The target is DRR15_17545, a protein from a gammaproteobacterium that belongs to the uncharacterized family UPF0102. The binder is a 91-residue helical miniprotein. Nobody has measured binding here: every structure, contact and effect described below is computed by a structure prediction model.

Target sequence: MGQNATWPTRTHGPDCRSETPHRKCHTPKLLARHLDNGRLAEALARRYLLNRGLQVVTENYRCRYGELDLIMRDAGLLVIVETRYRRQSTYGGPIESISMLKRRKIVRSTQHFINKYPAYRNVSVRFDVVGLTGTLKAPDIHWIAGAFTLDDMY

Starting binder, the first parent sequence: PTQDEKNAALMREIMAVGERINALPLSERDPLLEELEGLMRRMLRENGVQTDQGREAVRAILKVFEDGDDPDETMELLRQFHEYVLANRPQ

The two are predicted to dock like this:
């Protein structure tokens, strides 16, 4: 929404609160569902990793090179987490595989993050995937720590 | 040409790239995914819809192609991206 559609905001009393996240008013239904599914998949991955002792640094870090879904810490490591979701696993390779294009965006965005936040410049980095399959009410979750390395890029 | 005519032409390119992506194995999609992203971001820019929600829509659609989900659903998402842009442009 965000949004370029200018929302009238409040009226006093009775009103539009009951209506209106932007996705309801101007986002077609299938696209809205996929936006919601993406957010839910990320939230499930975050909860899964929190339960395993990682700590959140930030979510949805955006820069000109791309977006990082989750940035976490695992003890002394900065952990960059890509979430993947597929309702069915009938196509393609494993849910945890990440294309070279996506790897490049992740690495460039990580470098951007570390440059912006100097506290992390000397912290080792790991790139993880959390793959979710099935329904988001009861997903099969597959966590791959160190799913790729910088050597895989060069 | 009017902006609506430019949008129709751009949308034809977007749909054609989406069909080509769906015809390829996941490992071969990278150049076309990059092209698709560029076309969708150009449509946002040319229509004044460079918002967080618009960028999220682009990312969500690219993820569905990257994850290799239902190709009919990917094509419908591209149509709905067009509807989204038209519904959210200023004016």
């Amino acid at each position: 929404m965000g949004q370029n559609a200018t929302w009238p905001t409040r009226t006093h009393g009775p009103d539009c609160r009951s209506e209106t996240p932007h996705r309801k008013c101007h986002t077609p239904k299938l696209l809205a569902r996929h936006l919601d599914n993406g957010r839910l998949a990320e939230a499930l991955a975050r909860r899964y990793l929190l339960n395993r002792g990682l700590q959140v640094v930030t979510e949805n870090y955006r820069c000109r090179y791309g977006e990082l879904d989750l940035i976490m810490r695992d003890a002394g490591l900065l952990v960059i987490v890509e979430t993947r979701y597929r309702r069915q696993s009938t196509y393609g390779g494993p849910i945890e595989s990440i294309s070279m294009l996506k790897r490049r965006k992740i690495v460039r965005s990580t470098q951007h993050f570390i440059n912006k936040y100097p506290a992390y410049r000397n912290v080792s980095v790991r790139f993880d995937v959390v793959g979710l399959t099935g329904t988001l009410k009861a997903p099969d979750i597959h966590w791959i720590a160190g799913a790729f390395t910088l050597d895989d890029m060069y | 040409p009017t902006q609506d005519e430019k949008n129709a032409a751009l949308m034809r390119e977007i749909m054609a790239v989406g069909e080509r992506i769906n015809a390829l194995p996941l490992s071969e999609r990278d150049p076309l995914l990059e092209e698709l992203e560029g076309l969708m971001r150009r449509m946002l820019r040319e229509n004044g819809v460079q918002t967080d929600q618009g960028r999220e829509a682009v990312r969500a659609i690219l993820k569905v192609f990257e994850d290799g989900d239902d190709p009919d659903e990917t094509m419908e998402l591209l149509r709905q991206f067009h509807e989204y842009v038209l519904a959210n442009r200023p004016q």

The site on the target has three parts. One helix offers a greasy strip, Leu30, Leu31 and Leu35, with His34 beside it and the loop residues His26, Thr27 and Pro28 at its end. Next to it lie strands rich in charge: Arg62, Glu67, Glu82, Arg84 and Arg86. At the far edge, Ser99 and Leu101 lead to Lys102 and Lys105. The binder's helix 2 faces that far edge, its helix 3 runs over the middle, and its helix 4 covers the leucines and the loop.

## Round 1: E66W and E73I

Binder Glu66 sits on helix 3 near target Glu82, and Glu73 starts helix 4 beside Leu30. What happens if both acids become large, uncharged side chains?

Prediction: the pair is predicted to bind worse, so the parent sequence stays. Glu73 had touched Leu30, paired with target Arg33 and hydrogen-bonded to His34; Ile73 keeps only Leu30. Trp66 lies against Lys102, while the old backbone hydrogen bond from position 66 to Arg84 is gone. A likely reason is that isoleucine cannot replace the polar contacts of Glu73, though the two mutations are not separated.

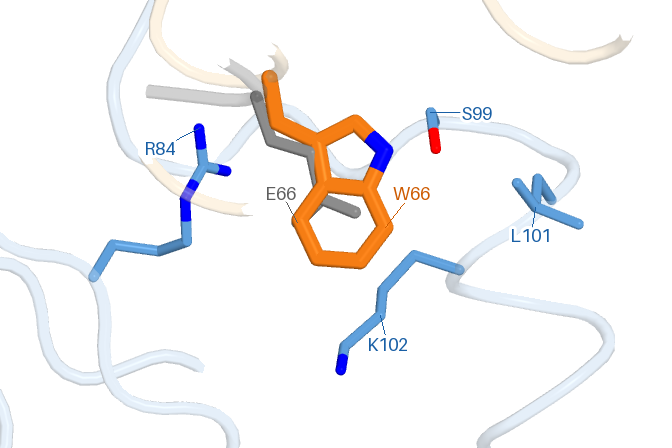
E66W in close-up, with the old side chain gray, the new one orange and target residues Arg84, Ser99, Leu101 and Lys102 blue. The close-ups each come from a single predicted structure, whose polar contacts are dashed; the description keeps to bonds found in a majority of the models.

## Round 2: L77H and A87H

Binder Leu77, on helix 4, nestles among target Leu30, Leu31 and His34. Ala87, further along, only grazes His26. Would histidine serve at both places?

Prediction: this double mutant is predicted to bind far worse, and it is set aside. His77 loses Leu31, while His87 gains fuller contact with His26. The whole pose also moves, costing the salt bridges from Glu37 to Lys105 and from Asp52 to Arg62. Histidine is more polar than leucine, which probably suits this greasy strip poorly, but A87H may share the blame.

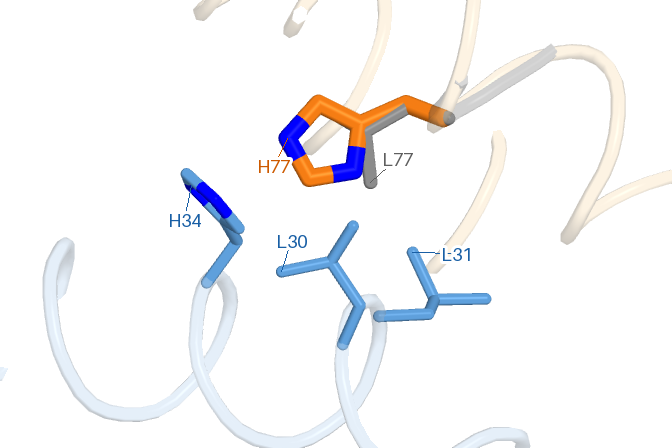
L77H near target Leu30, Leu31 and His34, with the old binder laid onto the new pose.

## Round 3: E66D and E76R

Position 66 again, now keeping its negative charge on a shorter side chain, while Glu76 on helix 4, which rests on target Leu30, becomes arginine. Does the charge at 66 find better partners?

Prediction: the change is predicted to bind about as well as the parent sequence, which therefore remains. Asp66 forms salt bridges with Arg84 and Lys102, though it still sits near Glu82, and Arg76 has only slight contact with Leu30. The pose shifts too, with Glu34 taking over Lys105 from Glu37. Gains and losses may simply offset each other.

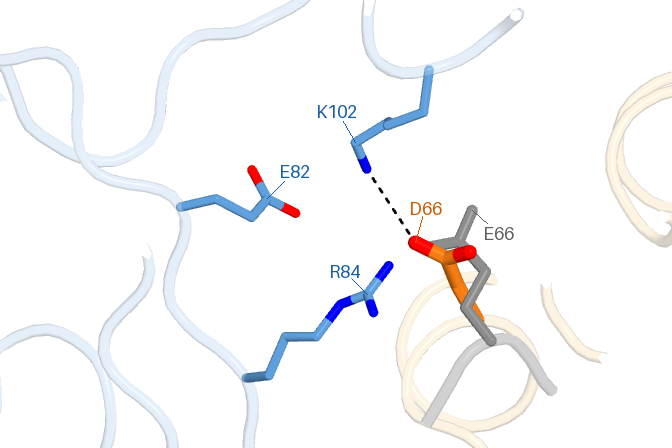
E66D beside target Glu82, Arg84 and Lys102.

## Round 4: R59Y and I61Y

On helix 3, binder Arg59 pairs with target Glu67, and Ile61 lies on Leu31. Can tyrosine, aromatic but uncharged, take both jobs?

Prediction: with both tyrosines the binder is predicted to bind far worse, and the parent sequence is kept. Tyr61 still rests on Leu31, but Tyr59 only brushes target Arg64, Tyr65 and Gly66. Elsewhere, in a shifted pose, Asp52 loses Arg62 and Gln53 loses its hydrogen bond to Thr27. The missing positive charge opposite Glu67 is a plausible cause, although I61Y came along with it.

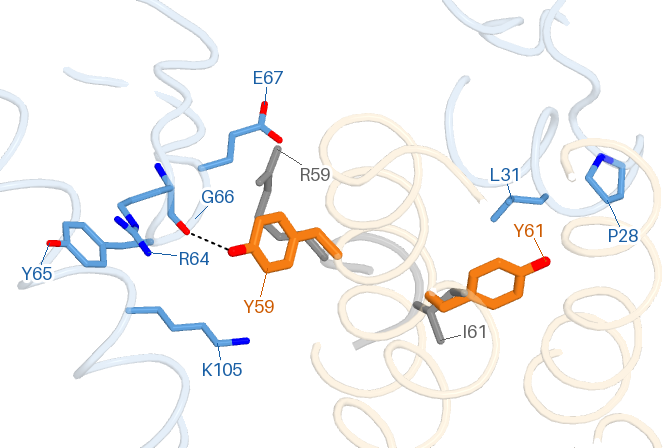
R59Y and I61Y, with target Pro28, Leu31, Arg64, Tyr65, Gly66, Glu67 and Lys105 drawn.

## Round 5: R59K and D69A

Suppose position 59 keeps its positive charge but becomes lysine, while the binder's own Asp69, a loop residue without steady contact, becomes alanine. Is one basic side chain as good as another?

Prediction: this version is predicted to bind better, and it becomes the new parent sequence. Lys59 forms salt bridges with three target acids, Glu42, Glu67 and Asp69, where arginine had paired with Glu67 alone. Ala69 makes slight contact with Tyr91, and Glu73 loses its touch on Leu30. A positive charge among three acids is a reasonable explanation, but D69A could contribute.

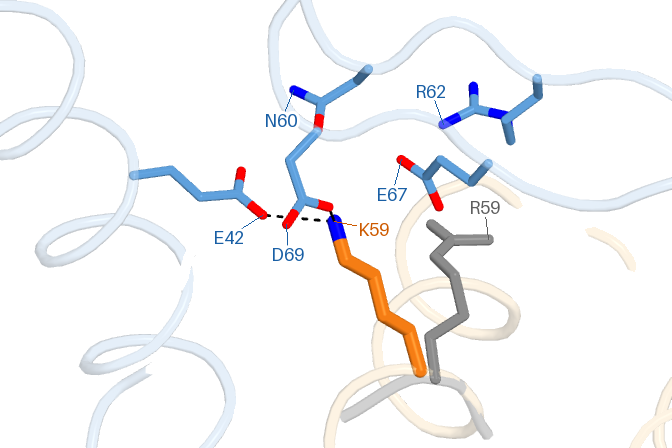
R59K among target Glu42, Asn60, Arg62, Glu67 and Asp69.

## Round 6: D30I and V64L

Binder Asp30, on helix 2, hydrogen-bonds to target Ser99 and to the backbone of Leu101, whose side chain it also touches. Val64, on helix 3, lies on His34. What if both become larger greasy residues?

Prediction: the result is predicted to bind worse, leaving the parent sequence in place. Ile30 merely skims Ser99 and Leu101, with both hydrogen bonds gone, whereas Leu64 stays on His34. Tyr84 also lets go of Leu31. Isoleucine's side chain cannot hydrogen-bond, which probably matters here, though V64L is not ruled out.

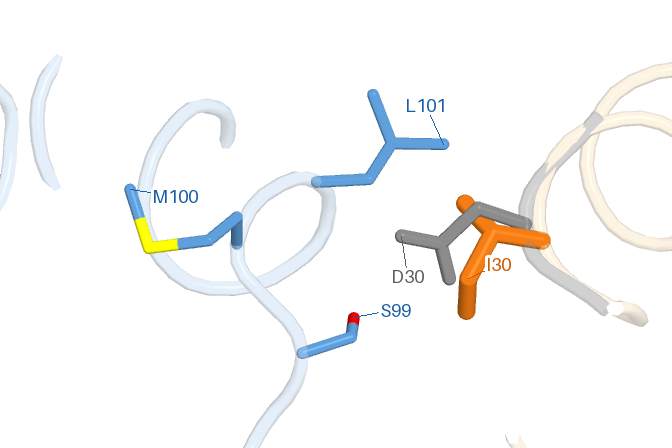
D30I facing target Ser99, Met100 and Leu101.

## Round 7: F81V and E83D

Two trims on helix 4: Phe81, which lightly touches target Leu31, becomes valine, and Glu83, which lies on Pro28, becomes aspartate. Does a little lost size matter?

Prediction: the trimmed binder is predicted to bind far worse, so it goes no further. Val81 reaches nothing steadily, and Asp83 has only marginal contact with Pro28. Gln53 and Tyr84 lose contacts with Leu35 and Thr27, while Glu66 gains a salt bridge with Lys102. Smaller side chains cover less surface, but these modest losses do not fully explain so large a drop.

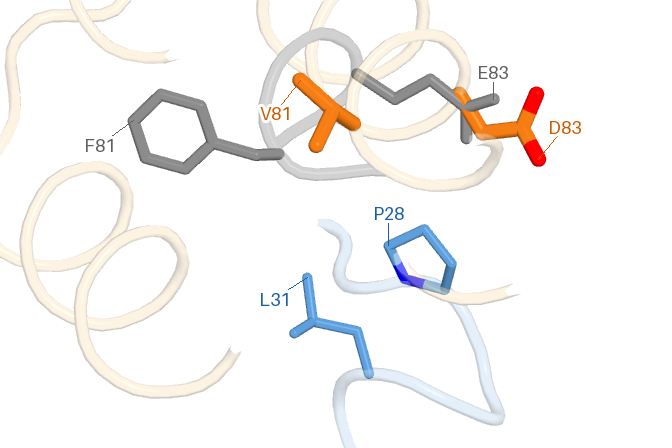
F81V and E83D near target Pro28 and Leu31.

## Round 8: D52V and F81Y

Binder Asp52, on helix 3, pairs with target Arg62. How much is that salt bridge worth if valine replaces it, while Phe81 becomes tyrosine?

Prediction: the pair is predicted to bind about equally well, and the parent sequence is retained. Val52 touches nothing steadily, so the salt bridge is lost. Tyr81 keeps the same light contact with Leu31 that phenylalanine had. The charge pair at 52 may add little, unless F81Y hides a cost.

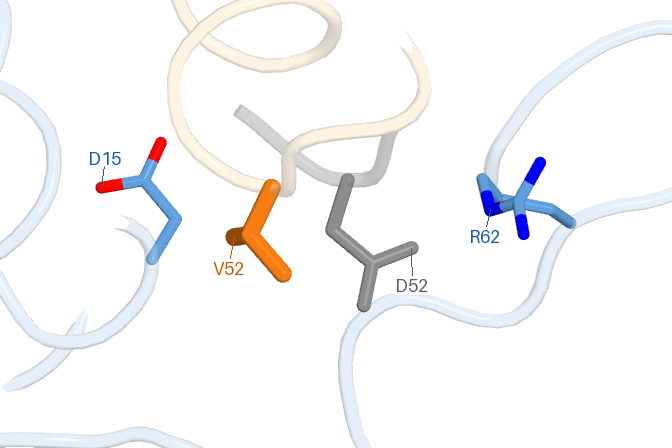
D52V with target Asp15 and Arg62 drawn.

## Round 9: K63N and D67Y

Both positions lie on helix 3 over the target's strands. Lys63 pairs with target Asp69 and Glu82 and hydrogen-bonds to the backbone of Thr83; Asp67 pairs with Arg84. Can an aromatic at 67 go with a shorter, neutral residue at 63?

Prediction: the exchange is predicted to bind no better and no worse, to a close approximation, so it is not adopted. Asn63 loses every steady contact. Tyr67 hydrogen-bonds to Arg84 and spreads over Arg84, Arg86 and Ile95. The broad new contact at 67 may pay for what is lost at 63.

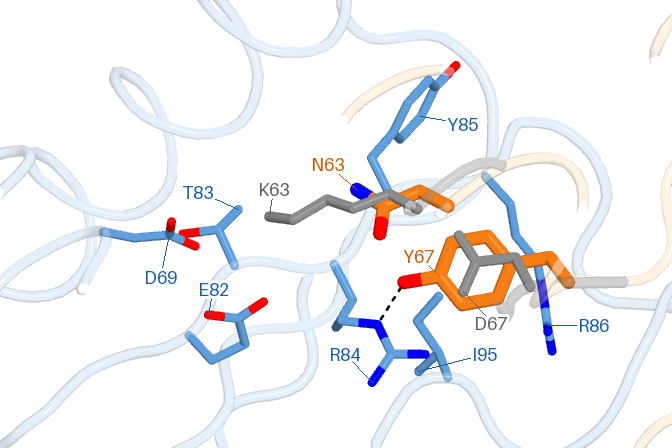
K63N and D67Y over target Asp69, Glu82, Thr83, Arg84, Tyr85, Arg86 and Ile95.

## Round 10: E37G and E83Q

Binder Glu37, on helix 2, pairs with target Lys105 at the edge of the site, and Glu83 lies on Pro28. What follows when one side chain is deleted and the other made neutral?

Prediction: this combination is predicted to bind worse, and the parent sequence holds. Gly37 contacts nothing steadily, and Gln83 only skims Pro28. The pose shifts, and Asp52 loses Arg62. Glycine offers no charge to Lys105, a likely part of the cost, but the contacts cannot divide it between the mutations.

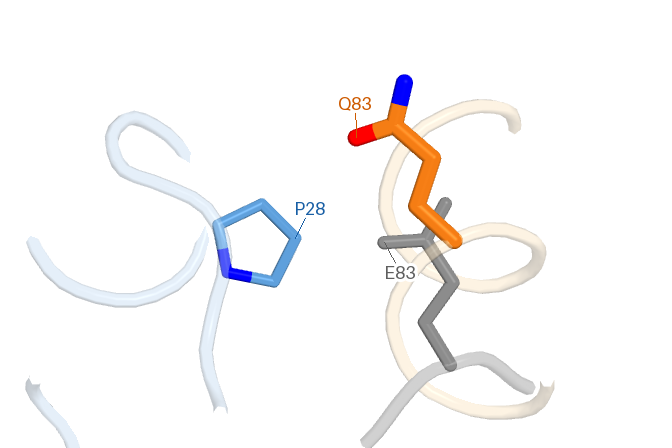
E83Q beside target Pro28.

## Round 11: L26Q and D67N

Binder Leu26, on helix 2, lies on target Gly92. Asp67 holds Arg84 by charge. What if the first becomes polar and the second swaps its charge for a neutral amide?

Prediction: the new pair is predicted to bind better and is carried forward as the parent sequence. Gln26 loses contact with Gly92. Asn67 hydrogen-bonds to Arg84 and, through its side chain, to the backbone of Tyr85, while its own backbone hydrogen-bonds to Arg86. Nearby, Lys59 gains a hydrogen bond to Asn60. Asparagine's polar side chain probably suits this strand edge, yet L26Q cannot be excluded as a contributor.

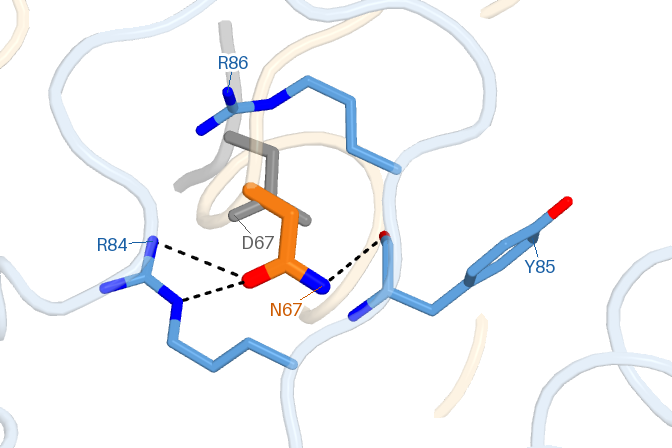
D67N at the strand residues Arg84, Tyr85 and Arg86 of the target.

## Round 12: G68P and E83K

Binder Gly68, in the loop after helix 3, lightly touches target Arg86, Tyr91 and Gly92. Will the loop accept proline, and will position 83 accept a positive charge?

Prediction: the double change is predicted to bind worse, and it is dropped. Pro68 keeps slight contact with Tyr91 alone, and Lys83 has less hold on Pro28 than glutamate did. Next door, Glu66 loses its backbone hydrogen bond to Arg84. Proline is bulkier than glycine and may disturb this tight spot, though E83K is an equally open suspect.

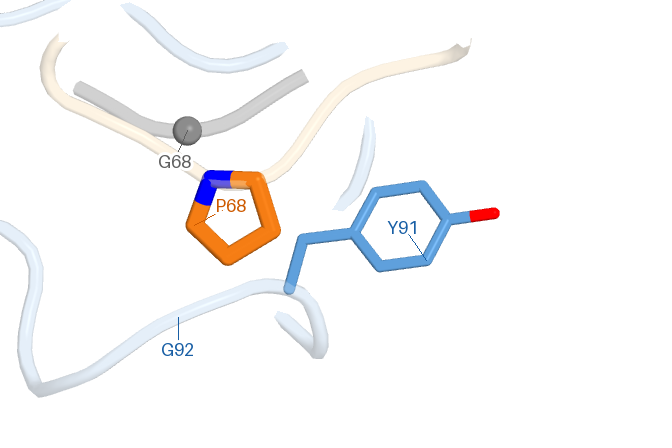
G68P near target Tyr91 and Gly92.

## Round 13: E34Q and N67R

Binder Glu34, on helix 2, lies on target Leu101. Asn67 works at the strand edge. Could a longer, positively charged side chain at 67 reach further?

Prediction: the mutant is predicted to bind far worse, and the parent sequence survives. Arg67 keeps its hydrogen bonds to the Tyr85 backbone and Arg86 but gives up Arg84, and its charge now sits close to that of Arg86. Gln34 has weaker contact with Leu101, and Lys59 loses its salt bridge with Glu67. Repulsion between like charges is a natural suspect, with E34Q as a possible accomplice.

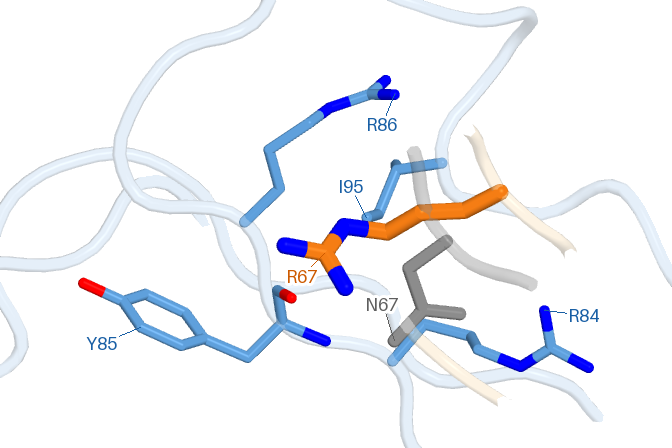
N67R against target Arg84, Tyr85, Arg86 and Ile95.

## Round 14: D52F and E76A

Valine at 52 came out level. Does a large aromatic there do any better, with Glu76 cut back to alanine on helix 4?

Prediction: together they are predicted to bind worse, so neither is kept. Phe52 gives up Arg62 for faint contact with target Arg17 and Arg39, and Ala76 has little left of Leu30. Gln53 loses its hydrogen bond to Thr27, and Lys59 its salt bridge with Glu67. Similar direct losses at 52 and 76 were tolerated in earlier pairs, so the contacts leave the cause open.

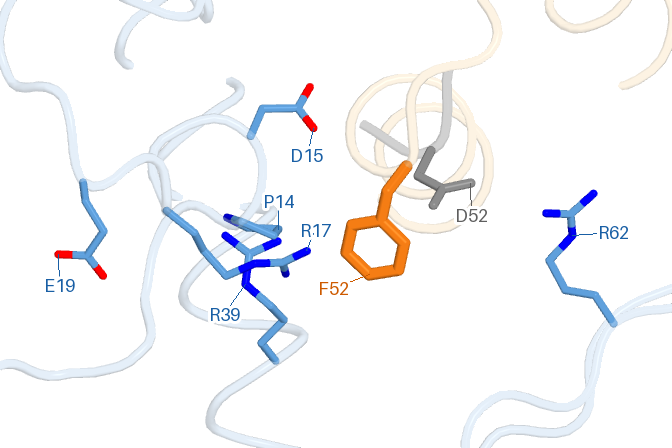
D52F, with target Pro14, Asp15, Arg17, Glu19, Arg39 and Arg62 drawn.

## Round 15: N67W and Q91E

Tyrosine at 67 found plenty to touch. What of tryptophan, alongside a charge swap at the binder's last residue, which reaches no target residue?

Prediction: the outcome is predicted to bind on a par with the parent sequence, which stays. Trp67 covers Arg84, Tyr85, Arg86 and Ile95 and hydrogen-bonds to the backbone of Gly93, but it loses asparagine's hydrogen bonds to Arg84 and the Tyr85 backbone. Residue 91 has no steady contact before or after. Aromatic surface may roughly stand in for the lost hydrogen bonds.

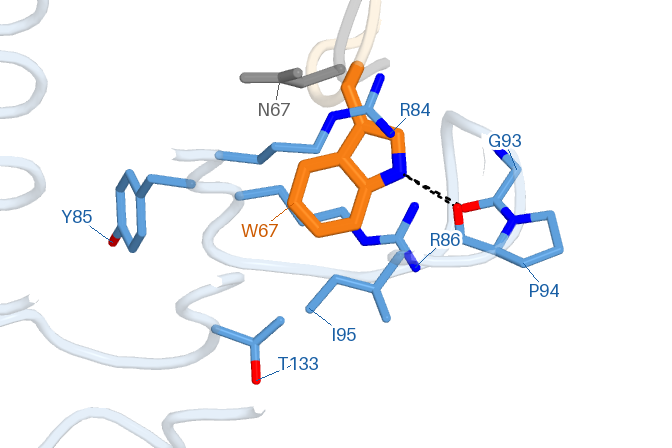
N67W among target Arg84, Tyr85, Arg86, Gly93, Pro94, Ile95 and Thr133.

## Round 16: E56D and L77I

Here are two conservative swaps. Glu56, on helix 3, pairs with target Arg62 while sitting near Glu67, and Leu77 lies in the greasy strip. Does a small change of shape register?

Prediction: hardly, for the pair is predicted to bind about the same, and the parent sequence continues. Asp56 keeps the salt bridge with Arg62. Ile77 keeps Leu31 and His34 but loses Leu30. Charge is preserved at one position and greasiness at the other, which may be why little changes.

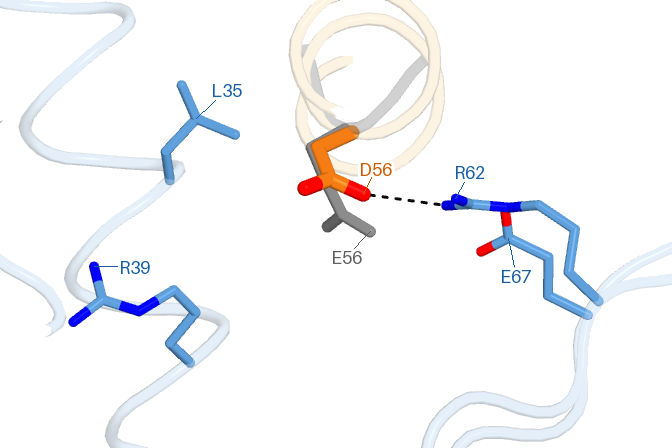
E56D near target Leu35, Arg39, Arg62 and Glu67.

## Round 17: Q53W and E56Q

Binder Gln53, on helix 3, touches target Cys16 and hydrogen-bonds to Thr27. Is a broad aromatic better there, with position 56 made neutral?

Prediction: it is predicted to bind neither clearly better nor clearly worse, and the parent sequence is unchanged. Trp53 spreads over Thr27, Leu31, Ala32 and Leu35. Gln56 gives up Arg62 and lies on Leu35, while Arg55 gains a salt bridge with Glu67. New greasy contact may balance the lost polar contacts.

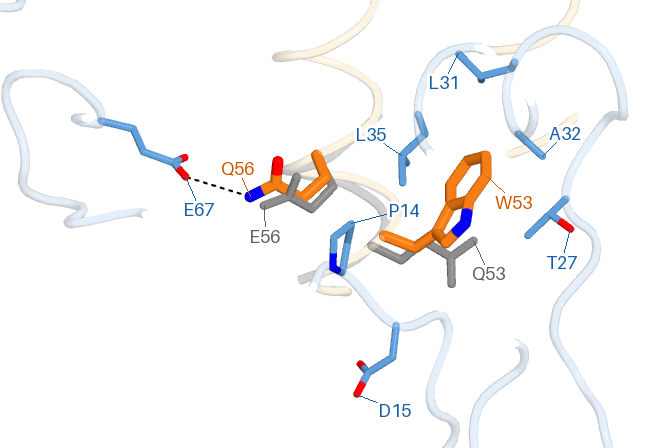
Q53W and E56Q, with target Pro14, Asp15, Thr27, Leu31, Ala32, Leu35 and Glu67 drawn.

## Round 18: K63L and Q91N

Asparagine at 63 was tested beside a new tyrosine. What does leucine do there with Asn67 left in place, and with residue 91 changed again?

Prediction: this pair is predicted to bind worse, and it is not taken up. Leu63 loses target Asp69, Glu82 and the Thr83 backbone, keeping only faint contact with Arg84 and Tyr85. Asp30 also loses its hydrogen bonds to Ser99 and the Leu101 backbone. Residue 91 stays out of contact, so the lost positive charge at 63 is the likelier cause.

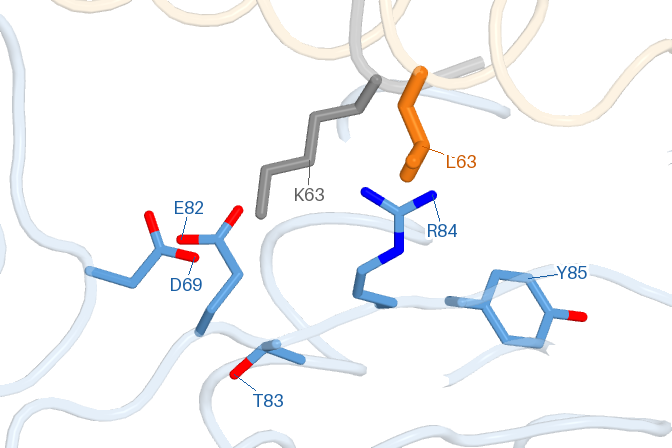
K63L facing target Asp69, Glu82, Thr83, Arg84 and Tyr85.

## The best design and what the target wants

The best design is the parent sequence set in round 11. It carries L26Q, R59K, D67N and D69A, and is predicted to bind far better than the starting binder.

Final binder: PTQDEKNAALMREIMAVGERINALPQSERDPLLEELEGLMRRMLRENGVQTDQGREAVKAILKVFENGADPDETMELLRQFHEYVLANRPQ

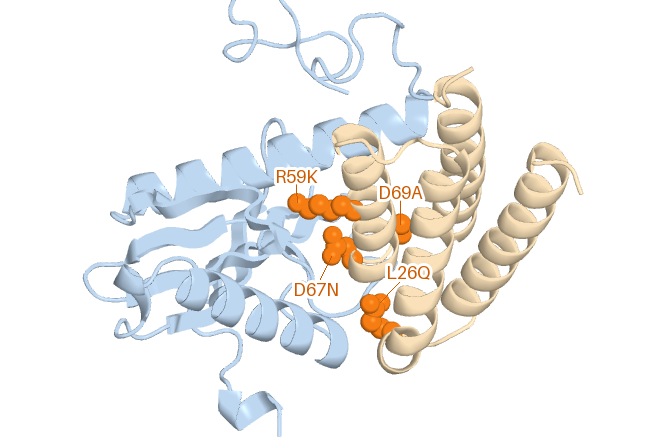
The whole final complex, target pale blue and binder pale orange, with the side chains that differ from the start shown as orange spheres.

What, then, do the predictions favor against this target? On helix 3, they favor a positive charge at 59, with lysine ahead of arginine, because target Glu42, Glu67 and Asp69 gather there. Lysine at 63 also looks useful, facing Asp69 and Glu82: leucine fared worse, and asparagine held level only beside Tyr67. At 67, a neutral side chain that can hydrogen-bond suits the Arg84 to Arg86 edge. Asparagine does best, tyrosine and tryptophan are tolerated, and arginine is best avoided.

On helix 4, position 77 wants a greasy side chain against Leu30, Leu31 and His34; isoleucine is tolerated, while histidine came with a large loss. Glutamate at 83, over Pro28, is worth keeping, since all three replacements sat in losing pairs, though never alone. On helix 2, Asp30 and Glu37 appear to earn their places through Ser99, Leu101 and Lys105.

Other positions seem more forgiving. Position 56 accepts aspartate or glutamine, 53 accepts tryptophan, and 52 can lose its charge in one pairing but not in another. Because every round changed two residues at once, each of these lessons is a lead to test one mutation at a time, not a settled rule.